Q: The target is the adaptor-binding domain (ABD) of human PI3K catalytic subunit alpha.

Target sequence: MPPRILVECLLPNGMIVTLECLREATLITIKHELFKEARKYPLHQLLQDESSYIFVSVTQEAEREEFFDETRRLCDLRLFQPFLKVIEPV

Starting minibinder: QRVTVNLTDLVPKDEPILKGPRIVRLDNGRAIIEGMKQKRIGNNWRLIIFARLIVKKKSGTIVETPDFFEFEIPDSDIRAKNVTVTLDFILPQ

In silico complex, binder last:
């Protein structure tokens, strides 16, 4: 039985959403669940479509990494903390 | 919201571990440093801080916002125990 992980997600509108994610969940799946959950709150109206955004976080090697490859799995990212920040890529 | 933090206990080692949450008191709440990572880059250190802002608005609403912050710190500042950083938190609109 793979464990579930609580992941805090910071959206660019300042919303914080905590998701319970399978360790094997892809970033595509996590982003979809995140934006689905965000629609429950009025501030979601400030957000663009989920396709406009990527996740960024910090790895165990002390690197800020923007995750353009959204097919990667949560367990493979080697995050320092279970925290994903949502940004609009440059 | 900006929060200034004095970090006088950093050591010049890769990946030092925070020995527990560090609390910075504010007029309307607190910031909690929940994690730090440090990596040597040339003559400087990349310092990454995970922190959480917890503040009470005048309306009585509690805002809790985690984030991470990245800084470049000269090696001399760490060895002199003279590191000050500013955390600039995003708040909900």
């Amino acid at each position: 039985m793979p464990p579930r992980i609580l992941v805090e997600c910071l959206l660019p509108n300042g919303m914080i959403v905590t998701l319970e994610c399978l360790r094997e969940a892809t970033l595509i799946t996590i982003k979809h669940e995140l934006f689905k959950e965000a629609r429950k709150y009025p501030l979601h109206q400030l957000l663009q479509d989920e396709s406009s955004y990527i996740f960024v976080s910090v790895t165990q090697e002390a690197e800020r990494e923007e995750f353009f490859d959204e097919t990667r799995r949560l367990c493979d990212l080697r995050l320092f903390q279970p925290f994903l920040k949502v940004i609009e890529p440059v | 919201q900006r929060v200034t933090v004095n970090l006088t206990d950093l050591v010049p080692k890769d990946e030092p571990i925070l020995k527990g949450p560090r609390i910075v008191r504010l007029d309307n709440g607190r910031a909690i440093i929940e994690g730090m990572k440090q990596k040597r880059i040339g003559n400087n250190w990349r310092l990454i801080i995970f922190a959480r802002l917890i503040v009470k608005k005048k309306s009585g609403t509690i805002v809790e916002t985690p984030d991470f912050f990245e800084f470049e710190i000269p090696d001399s500042d760490i060895r002199a125990k003279n590191v000050t950083v500013t955390l600039d938190f995003i708040l909900p609109q």

A: Every structure and binding change described here is a computational prediction, not an observation.

Q: The binder's Gly35 only grazes target Phe80 and Gln81. What does Gly35 to Lys do?

A: Predicted affinity is about the same, so the starting design remains the incumbent. The lysine rests against both residues and hydrogen-bonds to Gln81, but binder Lys37 loses its bond to the target's Gln60 backbone, perhaps offsetting this.

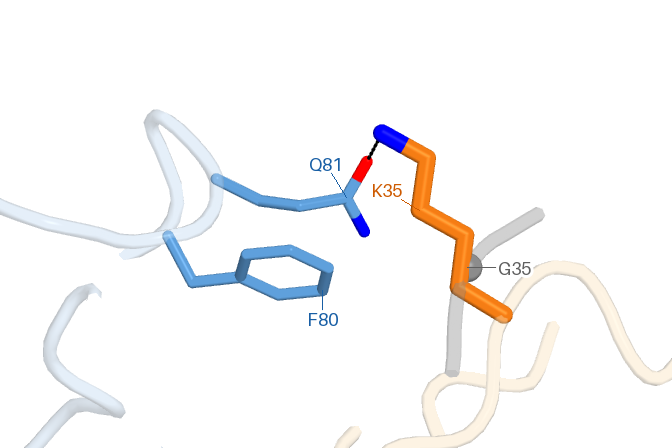
Gly35 to Lys beside Phe80 and Gln81, with the old residue gray, the new one orange and target residues blue. Here and below, any dashes link polar atoms that lie close in one sampled model; the discussion ignores those that don't recur across predictions.

Q: On binder strand 5, Thr65 touches target Ile16, Pro66 touches Glu8, Ile16 and Phe83, and Glu70 brushes Arg64. What about Thr65 to Val, Pro66 to Tyr and Glu70 to Tyr?

A: This mutant is an equivalent predicted binder and is set aside. Tyr66 keeps proline's partners, while Tyr70's closer contact with target Arg64 may balance Val65's looser contact with Ile16.

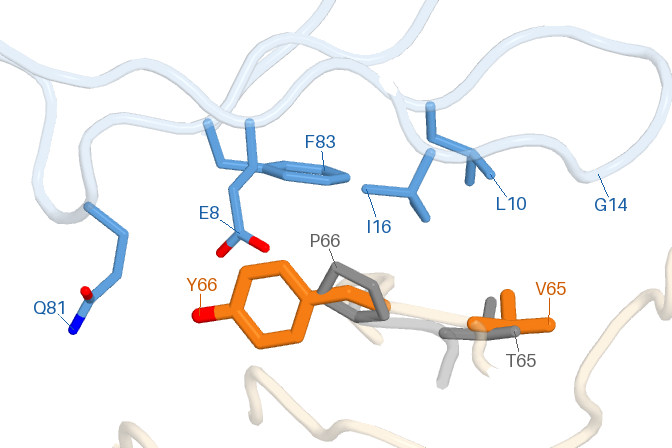
Pro66 to Tyr and Thr65 to Val near target Glu8, Ile16 and Phe83.

Q: And Pro66 to Lys with two loop substitutions, Asn82 to Arg and Ile90 to Asn? Asn82 has no stable partner, and Ile90 skims target Pro12, Gly14 and Lys85.

A: Predicted affinity is far higher, making this the incumbent. Lys66 forms a salt bridge with target Glu8 while still lying against Ile16 and Phe83, which suits a charged tip on a hydrocarbon stem. Binder Asn90 and Thr65 hydrogen-bond to the target backbone at Pro12 and Gly14, respectively, and Arg82 stays free. The new polar contacts probably help, though no substitution can be credited individually.

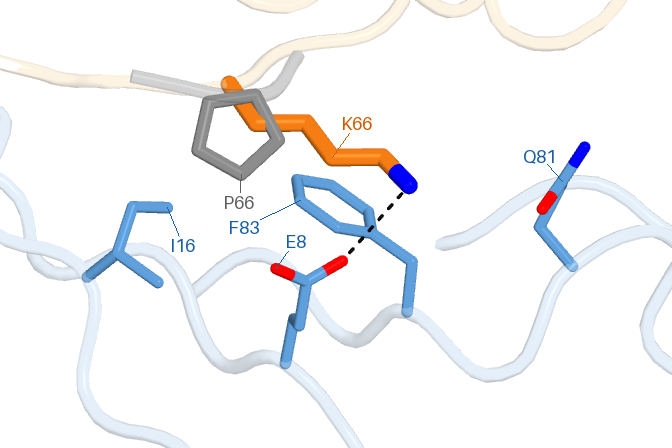
Pro66 to Lys among target Glu8, Ile16, Gln81 and Phe83.

Q: With Asn90 bonded to target Pro12, how does Asn90 to His fare?

A: Predicted affinity hardly moves, and Asn90 stays. Histidine preserves the backbone bond, and its added contact with target Asn13 seems to contribute little.

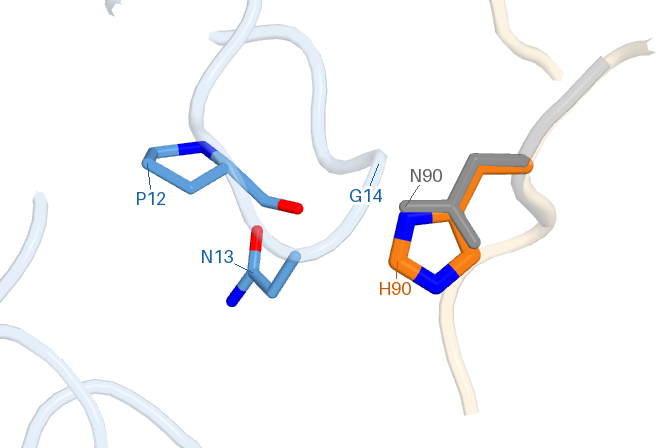
Asn90 to His beside target Pro12, Asn13 and Gly14.

Q: Binder Phe68 lies against target Val56, Ser57, Val58, Arg64, Phe83 and Lys85. What of Phe68 to Trp with Asn90 to Phe?

A: Expected binding is similar, so neither is kept. Trp68 covers the same patch except Arg64, suggesting room for a larger ring. Phe90 touches target Gly14, but the bonds to the Pro12 and Gly14 backbone disappear, so they may be dispensable.

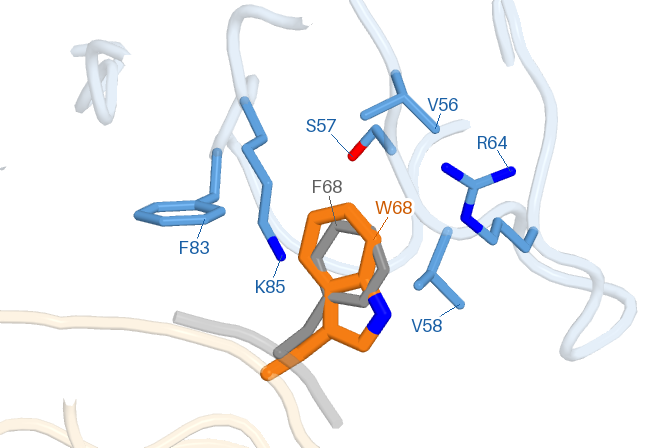
Phe68 to Trp against target Val56, Val58, Phe83 and Lys85.

Q: Arg52, on binder strand 4, forms a salt bridge with target Glu8. What follows from Arg52 to Ile?

A: Predicted affinity is essentially unchanged, and Arg52 remains. Ile52 makes no lasting contact, but binder Lys66 still pairs with Glu8, and binder Glu34 no longer sits near that like charge, which may compensate.

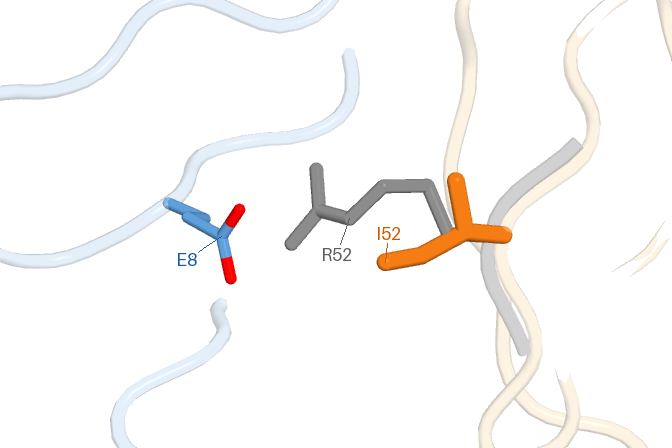
Arg52 to Ile near target Glu8.

Q: Lys37, on binder strand 3, bonds to the target's Gln60 backbone and touches Gln60, Ala62 and Phe80. How about Lys37 to Arg, plus Thr65 to Val at the bond to target Gly14?

A: That is a poorer predicted binder, so the incumbent holds. Arg37 keeps the backbone bond but loses its packing against Gln60, and Val65 lacks the hydroxyl to bond with Gly14. Either could be responsible.

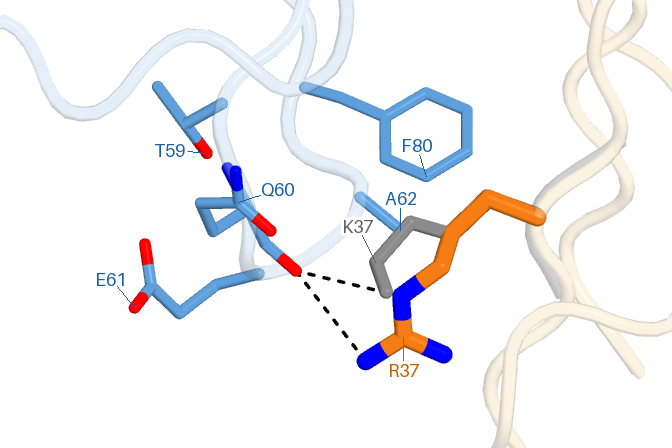
Lys37 to Arg near target Gln60, Ala62 and Phe80.

Q: Binder Ala31 has no stable target contact, and Glu64 just brushes target Gly14. What do Ala31 to Leu and Glu64 to Ser give?

A: A slightly better predicted binder, and both carry forward. Neither gains a partner, so the contacts don't explain the improvement.

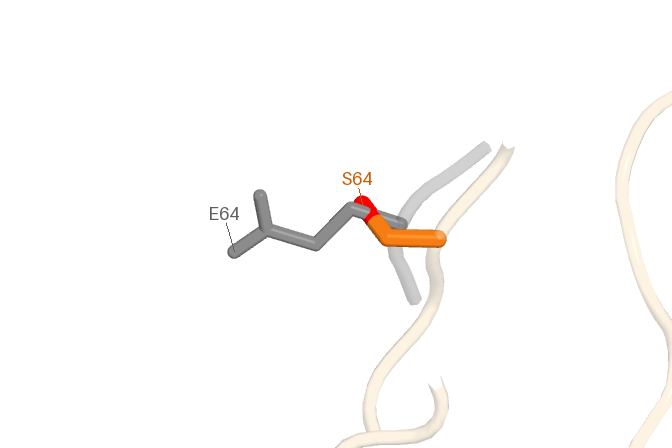
Glu64 to Ser, with no target residue close enough to draw.

Q: What about Gly35 to Gln, Lys37 to Val and Lys66 to Leu? Gly35 skims target Phe80 and Gln81, Lys37 bonds to Gln60, and Lys66 now bonds to both Glu8 and Gln81.

A: Predicted affinity stays level, and the incumbent stands. Those polar bonds vanish, but Gln35 and Val37 lean on target Phe80, and Leu66 on Glu8, Ile16 and Phe83. Packing may make up the difference.

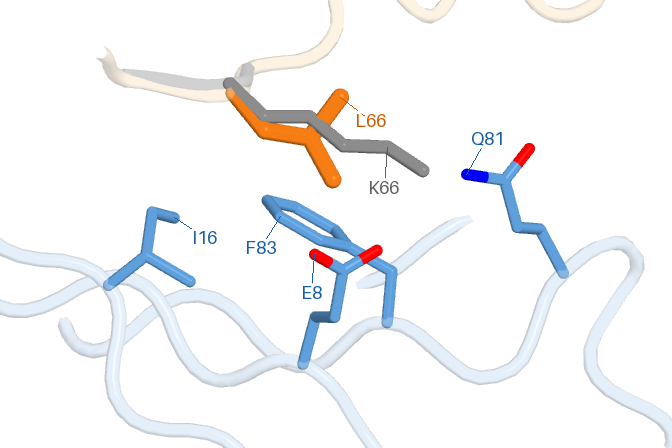
Lys66 to Leu among target Glu8, Ile16, Gln81 and Phe83.

Q: Binder Glu34 sits near target Glu8 and bonds through its backbone to Gln81, while Phe50 nestles against target Val58, Phe80, Gln81 and Phe83. What happens with Glu34 to Val, Lys37 to Leu and Phe50 to Gln?

A: The mutant is expected to be a weaker binder and is dropped. Val34 reaches target Phe80, but Gln50 loses it and Leu37 disengages. A polar amide probably suits this greasy patch less than a ring does, though its effect is not isolated.

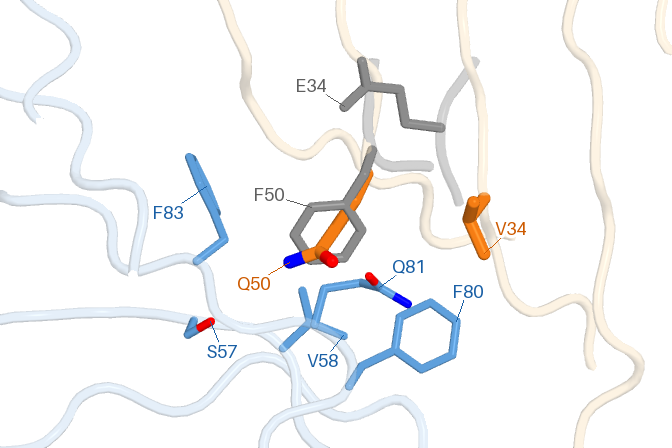
Phe50 to Gln and Glu34 to Val near target Val58, Phe80, Gln81 and Phe83.

Q: Gly35 still only grazes target Phe80 and Gln81. What does Gly35 to Lys do on this incumbent?

A: Predicted affinity is slightly higher, and Lys35 is adopted. It lies against both residues, and binder Lys39 gains a bond to the target's Glu61 backbone. This time Lys37 keeps its bond to Gln60, which may explain why the same substitution now helps.

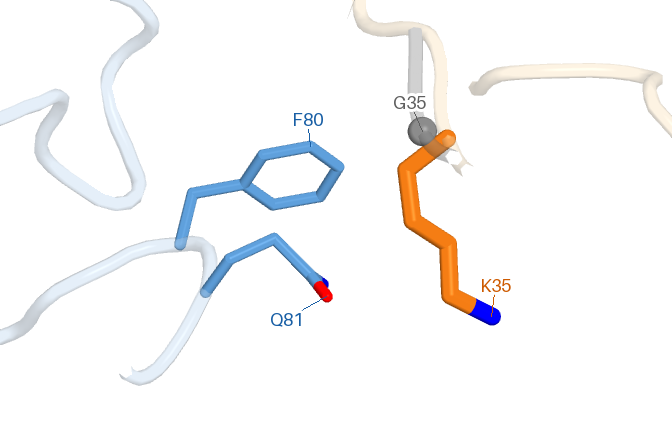
Gly35 to Lys beside target Phe80 and Gln81.

Q: And Lys35 to Gln, at that same contact?

A: Predicted affinity is lower, so lysine stays. Gln35 touches target Phe80 and hydrogen-bonds to Gln81, but the packing against Gln81 and binder Lys39's bond to Glu61 are lost. The new bond apparently fails to repay them.

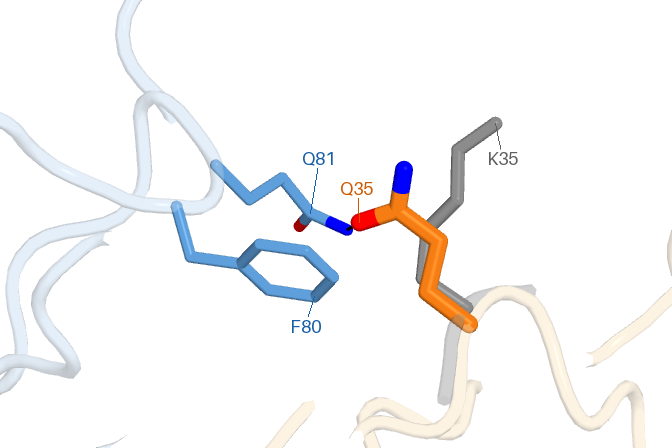
Lys35 to Gln beside target Phe80 and Gln81.

Q: Suppose Lys35 to Gln comes with Lys37 to Pro and Asn90 to Arg, replacing the residues bonded to target Gln60 and Pro12?

A: It is a comparable predicted binder and is not kept. Both backbone bonds go, with Pro37 touching target Phe80 and Arg90 lying against Asn13 and Gly14. The contacts leave unclear what offsets the cost of Gln35.

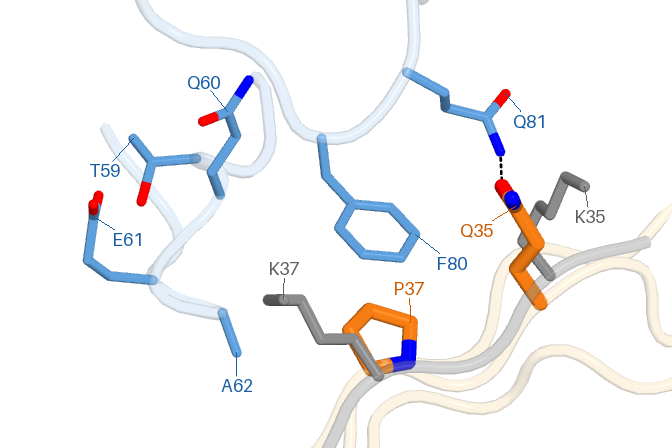
Lys37 to Pro and Lys35 to Gln near target Gln60, Ala62, Phe80 and Gln81.

Q: Binder Glu15, in a loop, and Asp75, in the helix, have no lasting target partners. What about Glu15 to Lys and Asp75 to Glu?

A: Expected binding is much the same, leaving the incumbent in place. Neither new residue engages the target, which is probably why.

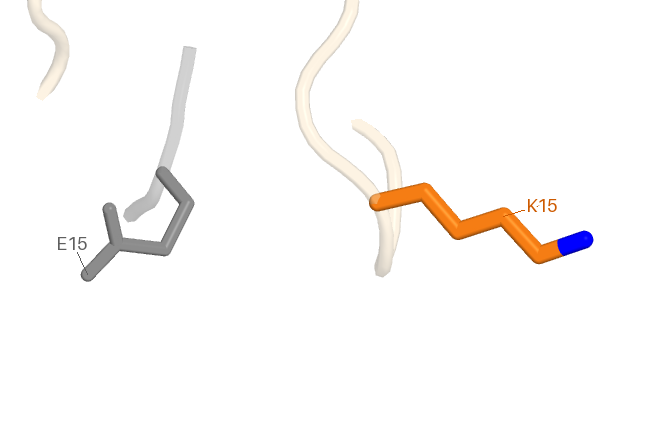
Glu15 to Lys, with the old binder laid onto the new pose and no target residue close enough to draw.

Q: Back at the salt bridge to target Glu8, how does Arg52 to Tyr do?

A: Predicted affinity barely shifts, and Arg52 is retained. Like isoleucine, tyrosine finds no stable partner, while binder Lys66 settles against Glu8. This bridge again looks expendable.

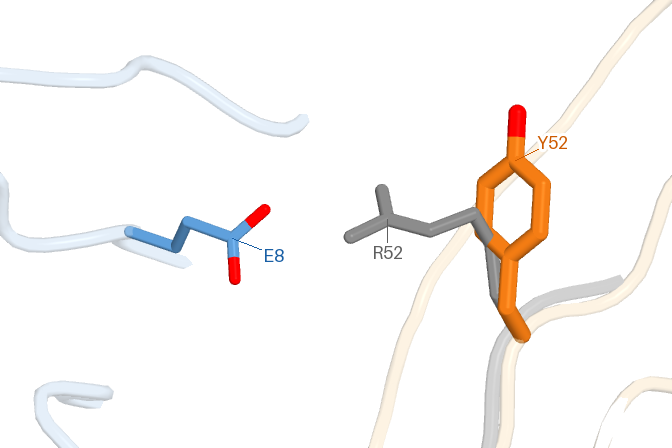
Arg52 to Tyr near target Glu8.

Q: What about Lys37 to Tyr alone, where lysine meets target Gln60, Ala62 and Phe80?

A: This is a poorer predicted binder, so Lys37 stays. Tyr37 keeps Ala62 and Phe80 but loses Gln60, and binder Lys35 and Lys39 lose some packing. Since mutants with valine or proline here held level without the Gln60 bond, the ring's bulk may be part of the problem.

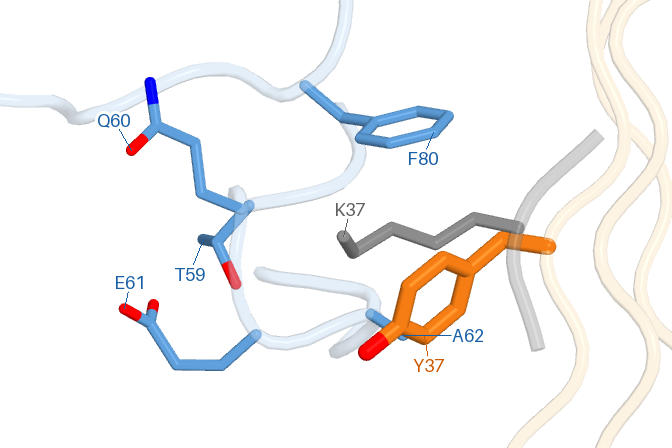
Lys37 to Tyr near target Gln60, Ala62 and Phe80.

Q: And Lys37 to Leu with Asn90 to Glu, at the bonds to target Gln60 and Pro12?

A: Predicted affinity is probably lower, and neither is adopted. Leu37 touches target Ala62 and Phe80, and Glu90 touches Asn13 and Gly14. Both backbone bonds are lost, but that was tolerated before, so reduced packing by binder Lys35 and Lys66 may also matter.

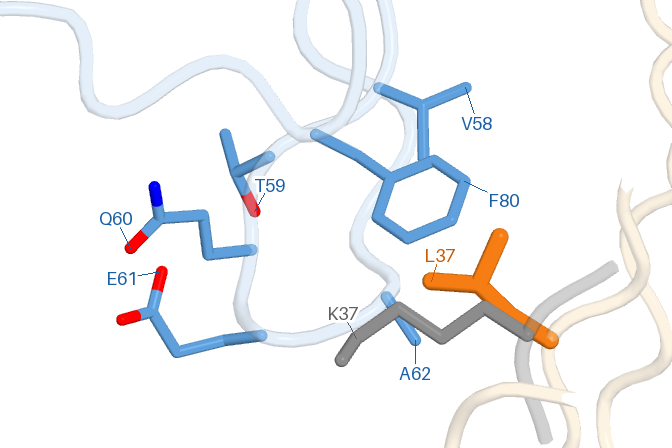
Lys37 to Leu near target Val58, Gln60, Ala62 and Phe80.

Q: Which design comes out best overall?

A: The incumbent carrying Ala31 to Leu, Gly35 to Lys, Glu64 to Ser, Pro66 to Lys, Asn82 to Arg and Ile90 to Asn. It is expected to be a far stronger binder than the start, with a confidently modelled interface.

Its sequence: QRVTVNLTDLVPKDEPILKGPRIVRLDNGRLIIEKMKQKRIGNNWRLIIFARLIVKKKSGTIVSTKDFFEFEIPDSDIRAKRVTVTLDFNLPQ

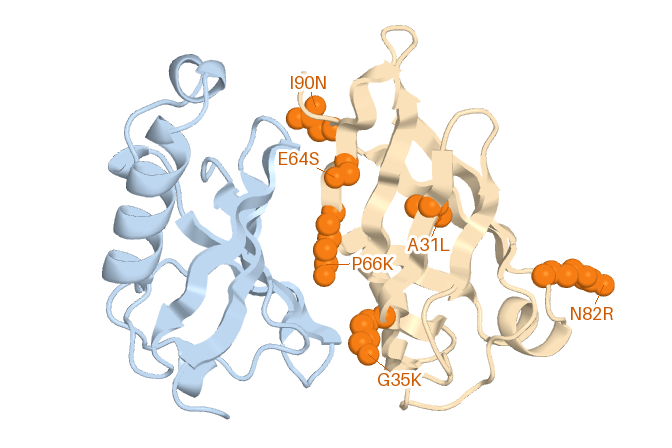
The final complex, with the target pale blue, the binder pale orange and side chains that differ from the start as orange spheres.

Q: What does this target want from a binder?

A: The predictions favor a hydrophobic center, with binder Ile48, Phe50 and Phe68 covering the patch around target Val58, Phe80 and Phe83. Complementary charges surround it: binder Lys39 and Arg46 meet target Glu63, and binder Asp67 meets target Lys85, although these were never varied.

The largest predicted gain comes with Lys66, reaching target Glu8 beside Ile16 and Phe83, together with Asn90, bonding to the target backbone, and the noncontacting Arg82. Binder positions 52, 66 and 90 nevertheless tolerate other side chains in some mutants.

Beside target Gln60, Phe80 and Gln81, the predictions favor slender, flexible lysines at binder positions 35 and 37. They argue against Gln35 or Tyr37 as single substitutions and, less certainly because other changes came along, against Arg or Leu at 37 and a polar replacement for Phe50.